The target is a helix-turn-helix motif from Bacteroidota, possibly one domain of a larger protein. The site combined a helical face of leucines, threonines and acidic residues with neighboring loops and a patch near the C-terminus.

Target sequence: MSTVTVQVIKTEADYQEALRRLRQLLNAPQDTPEGDEADVLTLLITAYEDKHVHIEPADPVEVIKLAMDQKDLKQADLAPYMGGRTRVSEVLNRKRGLTKSMIISLSKAFDIPVEALMPKV

The starting binder, a four-helix minibinder of 68 residues: SKKEIKKMLLKFKDPEDFLKAFKKYFKEDFSEKEFEQIENFVLRIVGSKNLGLSVGKVARRVFRIFFN

Co-folded model of the target and the binder:
């Protein structure tokens, strides 16, 4: 008869140990004892993170700059997606927001999730 | 910066789109073995109907495990 020990994550130390154990189990097959442990750890870690971890929203201008740097693009290369070079400059200098059309075009062209380019109120 | 890349990647809703972008933007940061581990983990966890975890929450876990 086997038993499973389940521990609530109460402290940062508990959290770090849970992460360390989960890393050991990353390749555990589905429907095995190791896989079940990984699933339980994932749920416990997620609950802790939901209460203790805050992630700031992405900044659309910085996201566009990252996409440019990744593909070694210049502002002129963005013009077709953003309605011309003047519009590109204005957006990158934070003088103009992204339109829905710009967001859709950039998202598809650079594999950026639409929500990373949308302002949130 | 890598911080902004991580924030962007958390907004994907489809695991395959997340993995495609993750591989693109972190191309030189991980070995092929590490990418395989990450892909297997993401697809397994998001595909598990009993866990109910979004791609964003699984991505957060990847960042904690692989970026310390």
């Amino acid at each position: 008869m086997s038993t499973v020990t389940v521990q609530v994550i109460k402290t940062e130390a508990d959290y770090q140990e849970a992460l360390r154990r989960l890393r050991q189990l990353l390749n555990a097959p589905q429907d095995t004892p190791e896989g079940d442990e990984a699933d339980v750890l994932t749920l416990l870690i997620t609950a802790y993170e939901d209460k203790h971890v805050h992630i700031e929203p992405a900044d659309p201008v910085e996201v566009i700059k990252l996409a440019m740097d990744q593909k070694d693009l210049k502002q002129a290369d963005l013009a077709p997606y953003m309605g011309g070079r003047t519009r590109v400059s204005e957006v990158l200098n934070r003088k103009r927001g992204l339109t829905k059309s710009m967001i859709i075009s950039l998202s598809k062209a650079f594999d950026i999730p639409v929500e990373a380019l949308m302002p949130k109120v | 910066s890598k911080k902004e890349i991580k924030k962007m990647l958390l907004k994907f809703k489809d695991p395959e789109d997340f993995l495609k972008a993750f591989k693109k933007y972190f191309k030189e940061d991980f070995s092929e073995k590490e990418f395989e581990q990450i892909e297997n983990f993401v697809l397994r966890i998001v595909g598990s109907k009993n866990l109910g975890l979004s791609v964003g929450k699984v991505a957060r876990r990847v960042f904690r495990i692989f970026f310390n």

All structures and binding effects here were computed, not measured, and may be mistaken.

## Candidate 1: binder position 41

With F41->Y, predicted binding was improved, and this became the best design so far. The ring in the binder's third helix still lay against target L22 and L26, while its new hydroxyl hydrogen-bonded to T42. Tyrosine probably suited a spot where a greasy surface met a polar one.

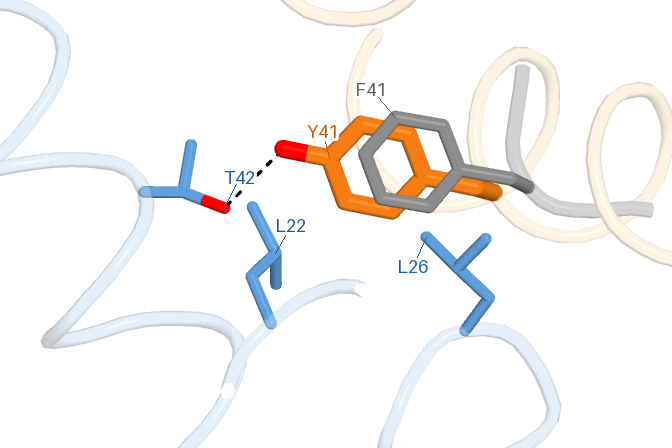
F41->Y beside target L22, L26 and T42, with the old side chain gray, the new one orange and target residues blue. Dashes in these pictures mark polar contacts in a single prediction; the description keeps to bonds found in a majority of the models.

## Candidate 2: position 41

Y41->D was computed to be strongly unfavorable, and tyrosine stayed. No reliable binding pose emerged. Aspartate probably failed because it offered a charge where an aromatic ring had covered the target's leucines.

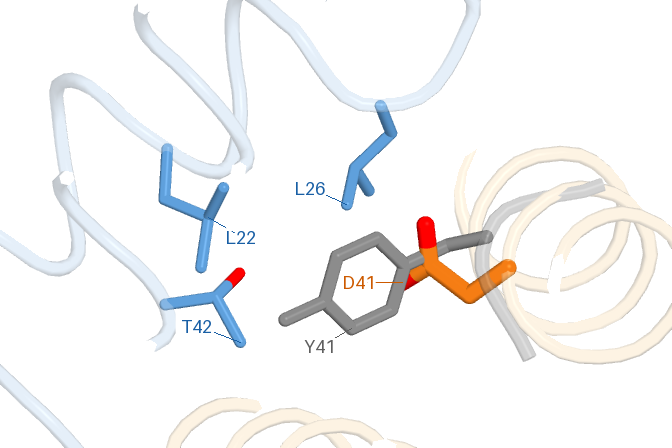
Y41->D, overlaid on the earlier pose, with target L22, L26 and T42.

## Candidate 3: position 11

K11->I left predicted binding essentially unchanged and was not kept. Isoleucine, in the first helix, retained lysine's contacts with target P113 and A116 but lost E115, suggesting that the charge mattered little.

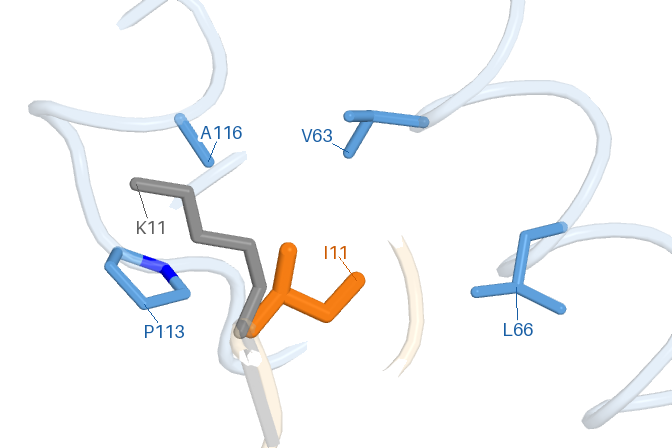
K11->I near target P113 and A116, with the old binder overlaid on the new pose.

## Candidate 4: position 25

Y25->S was predicted to be harmless, but was not adopted. In the second helix, tyrosine had touched target Q70 and hydrogen-bonded to the backbone of F110. Serine simply hydrogen-bonded to Q70, so the ring seemed dispensable.

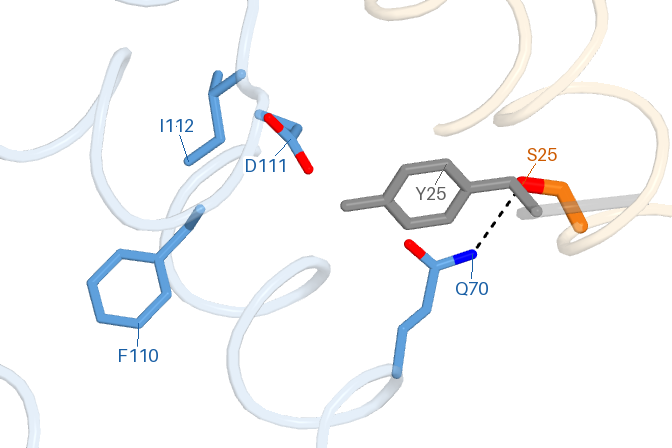
Y25->S with target Q70 and F110.

## Candidate 5: position 66

Predicted binding was about the same with F66->L, so phenylalanine remained. Its ring, in the fourth helix, had rested on target R23 and L26. Leucine only grazed R23, so those contacts apparently contributed little.

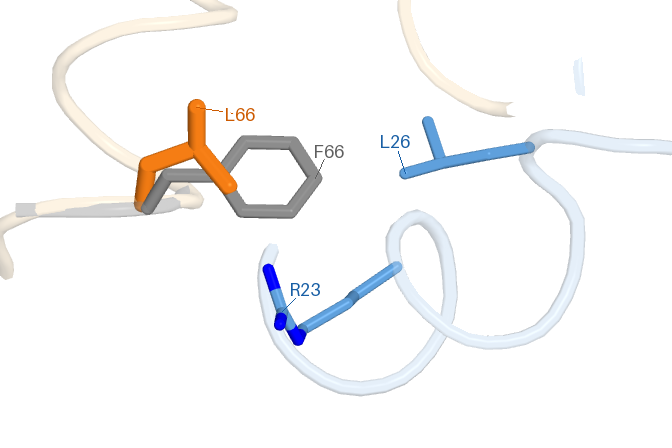
F66->L with target R23 and L26.

## Candidate 6: position 64

R64->Q greatly improved predicted binding and gave the new best design so far. This fourth-helix residue surrendered a salt bridge to target E12, kept Y15 and L19, and added V53. Binder R60 also gained a hydrogen bond to the V53 backbone. A shorter, neutral but polar side chain may have let this end settle more comfortably.

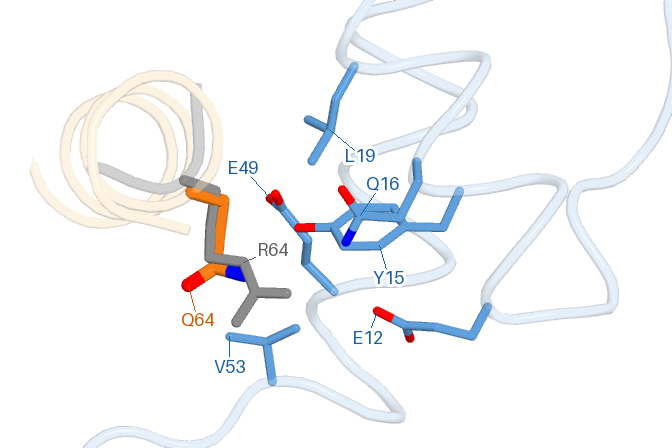
R64->Q with target E12, Y15, L19 and V53.

## Candidate 7: positions 53 and 64

Together, L53->I and Q64->L reduced predicted binding and were discarded. Loop residue 53 still only brushed the target around T42 and T46. Leucine 64 left target Y15 and L19 for E49, keeping V53, and binder R60 lost its backbone hydrogen bond. That shift may have mattered, but neither mutation was tested alone.

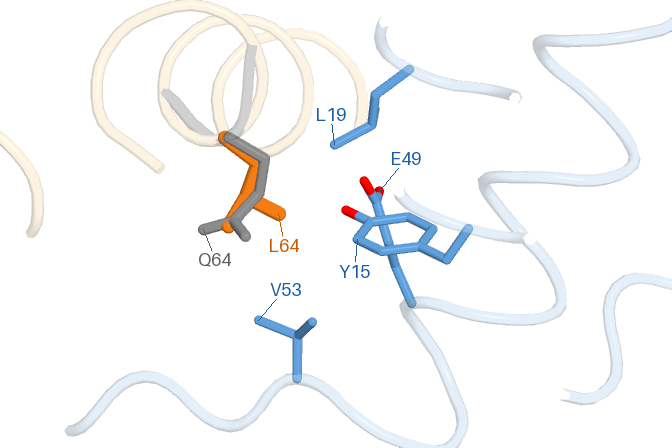
Q64->L with target Y15, L19, E49 and V53.

## Candidate 8: position 36

E36->H was computed to be neutral and was not carried forward. Both side chains merely skimmed target N27 from the third helix, consistent with a peripheral position.

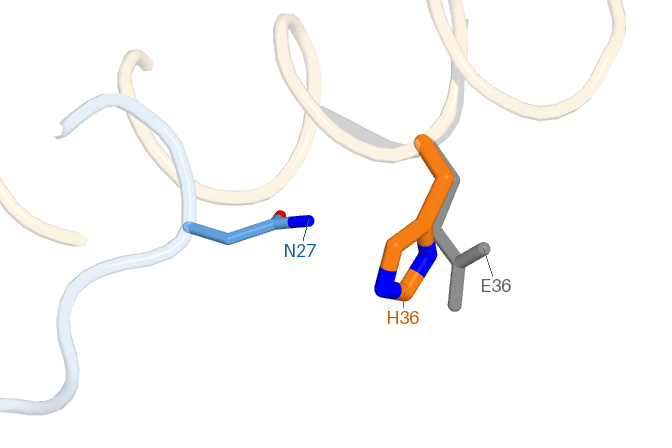
E36->H near target N27.

## Candidate 9: position 37

Q37->V also left predicted binding roughly unchanged, and glutamine stayed. Valine met the same target residues, L26 and N27. Nearby, binder E34 lost its salt bridge to target R23, with no evident net cost.

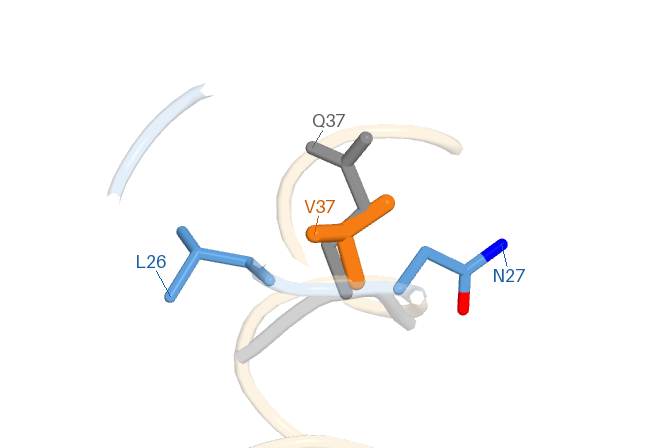
Q37->V with target L26 and N27.

## Candidate 10: positions 4 and 65

The pair E4->D and I65->T was predicted to be very harmful and was dropped. In the first helix, aspartate lost glutamate's hydrogen bond to the target D59 backbone and sat near the like-charged E62. In the fourth, threonine kept target R23, adding a backbone hydrogen bond, but gave up L19 and L22. Losing that hydrophobic cover was a plausible cause, though not an isolated one.

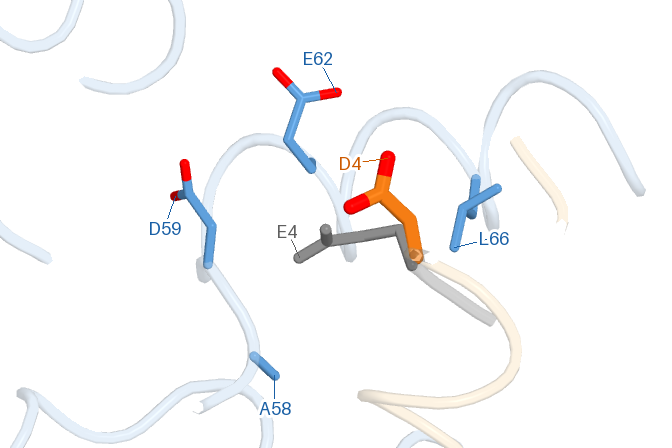
E4->D with target D59, E62 and L66.

## Candidate 11: positions 41 and 51

Predicted binding was reduced by Y41->M with L51->T, and neither was retained. Methionine touched target L26 but lost L22 and the hydrogen bond to T42. Threonine, in a binder loop, kept target D39 and L43 and added T42. The result fitted a preference for tyrosine at 41, although either mutation could have contributed.

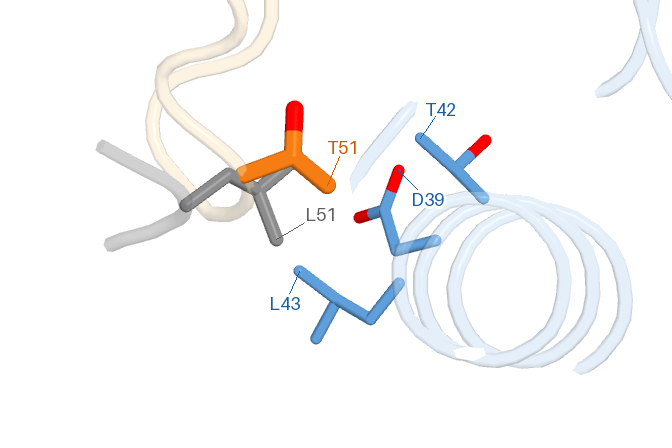
L51->T with target D39, T42 and L43.

## Candidate 12: position 61

R61->F was computed to be highly unfavorable and was set aside. From the fourth helix, arginine had lain along target L22 and I45, hydrogen-bonded to T46 and formed a salt bridge with E49. Phenylalanine touched L22, T42, I45 and T46 but made neither polar bond. Its rigid ring may have fitted poorly.

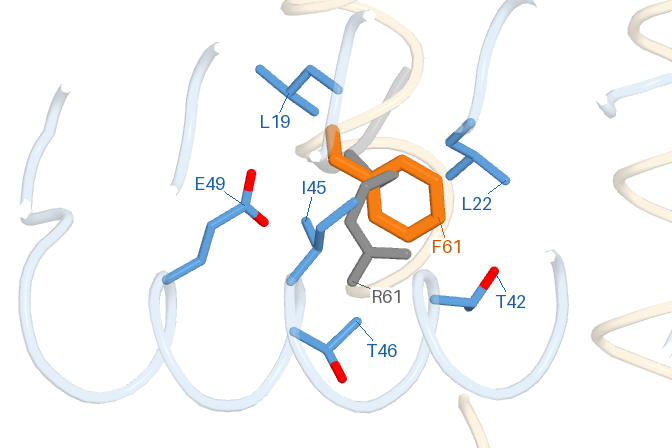
R61->F with target L22, T42, I45, T46 and E49.

## Candidate 13: positions 4 and 61

Combining E4->D with R61->I improved predicted binding, and both entered the best design so far. Aspartate again lost the backbone bond to target D59 and sat near E62. Isoleucine nestled against target T42 and I45, while binder L53 and K57 gained contact with target T46.

Arginine's polar bonds were therefore not essential. A compact side chain may have fitted where phenylalanine's ring had not, though the credit could not be divided between the mutations.

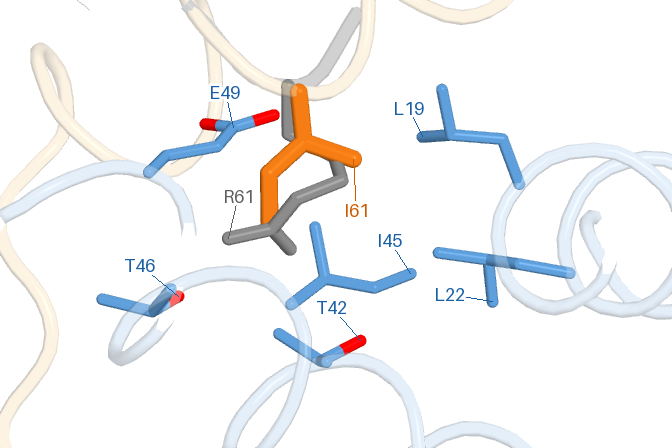
R61->I with target T42, I45, T46 and E49.

## Candidate 14: positions 44 and 66

R44->W with F66->L sharply reduced predicted binding and was rejected. The complex could not be modelled with confidence. Arginine, in the third helix, had formed a salt bridge with target D39, hydrogen-bonded to the A28 backbone and touched Q30. Because F66->L had been tolerated in an earlier design, suspicion fell mainly on the bulky, uncharged tryptophan.

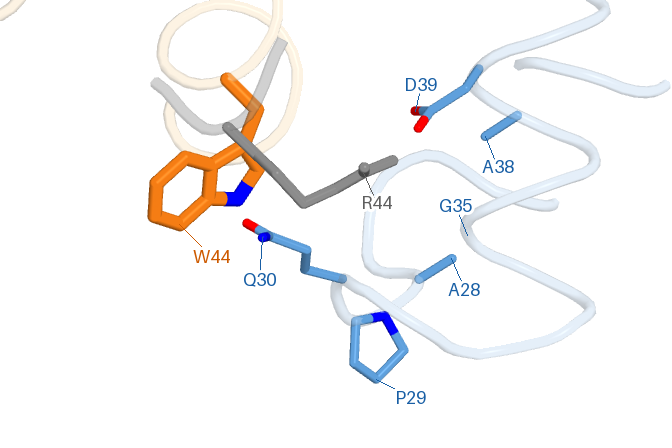
R44->W, overlaid on the earlier pose, with target A28, Q30 and D39.

## Candidate 15: position 7

K7->L was predicted to be harmless but brought no gain, so lysine stayed. Both residues leaned from the first helix onto target E56 and A58. Binder K3 gained a salt bridge to E56, perhaps offsetting the lost charge.

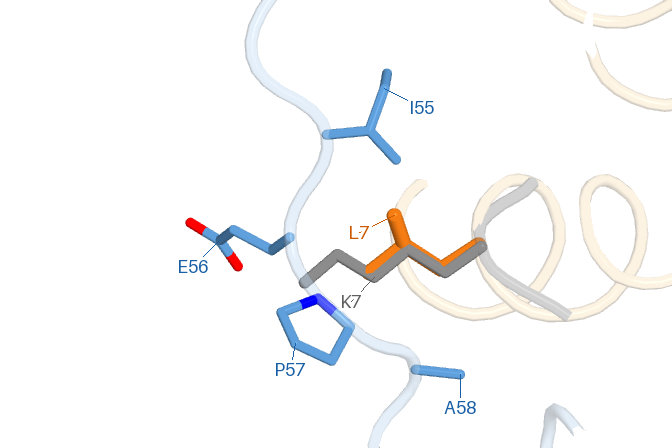
K7->L with target E56 and A58.

## Candidate 16: position 40

N40->Y was computed to be markedly unfavorable and went no further. Asparagine, in the third helix, had hydrogen-bonded to target N27, whereas tyrosine only pressed against it. Distant contacts with target Q70, P113 and E115 were also lost, suggesting that the larger ring had nudged the whole binder.

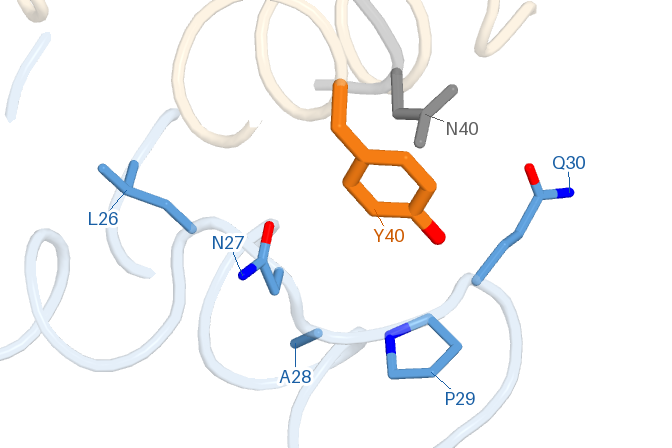
N40->Y beside target L26, N27 and A28.

## Candidate 17: positions 4 and 10

Predicted binding was greatly reduced by D4->E with L10->R, and the pair was abandoned. Glutamate regained the hydrogen bond to the target D59 backbone. Arginine, like leucine before it, touched target I55 from the first helix. A charge beside that hydrophobic residue may have been costly, but the contacts did not clearly explain so large a drop.

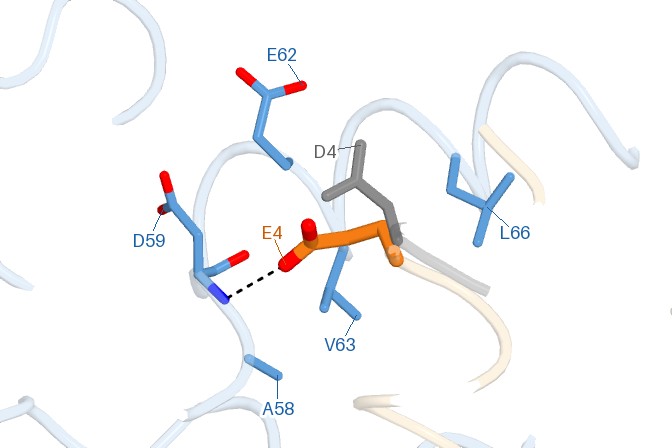
D4->E with target D59 and E62.

## Candidate 18: positions 11 and 12

K11->Y with F12->I was predicted to be harmful and was not kept. Tyrosine preserved lysine's contacts with target P113, E115 and A116 and added A58. Isoleucine, in the following loop, lost phenylalanine's hold on P113. That loss may have been responsible, though the mutations were not separated.

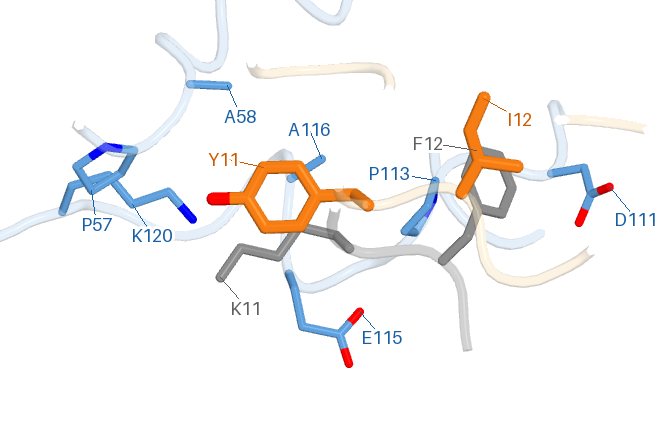
K11->Y and F12->I with target A58, P113, E115 and A116.

## What the predictions favored

The best design overall was candidate 13, carrying E4->D, F41->Y, R61->I and R64->Q. Its modelled interface was confident, and its predicted binding was greatly improved over the start.

Final sequence: SKKDIKKMLLKFKDPEDFLKAFKKYFKEDFSEKEFEQIENYVLRIVGSKNLGLSVGKVARIVFQIFFN

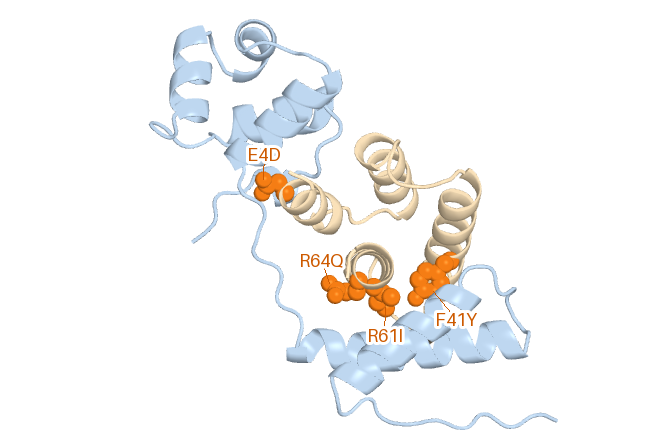
The final complex, with the target pale blue, the binder pale orange and side chains differing from the start as orange spheres.

The predictions favored an interface carried largely by the binder's third and fourth helices. The clearest preferences were tyrosine at 41, covering target L22 and L26 while bonding to T42, neutral glutamine at 64 beside target L19, and small, polar asparagine at 40 for target N27.

Evidence from paired mutations, which was less certain, favored compact isoleucine at 61 against target T42 and I45, and arginine at 44 for target D39. It also supported hydrophobic side chains at 65, 10 and 12, facing target L19 and L22, I55, and P113 respectively. Binder K57 and R60 complemented the target's acidic E49 and D50 but were never varied. Positions 7, 11, 25, 36, 37 and 66 each tolerated a substitution.

The predictions argued against an acidic residue at 41, against aromatic bulk at 40, 61 and probably 44, and against assuming that every salt bridge was worth keeping.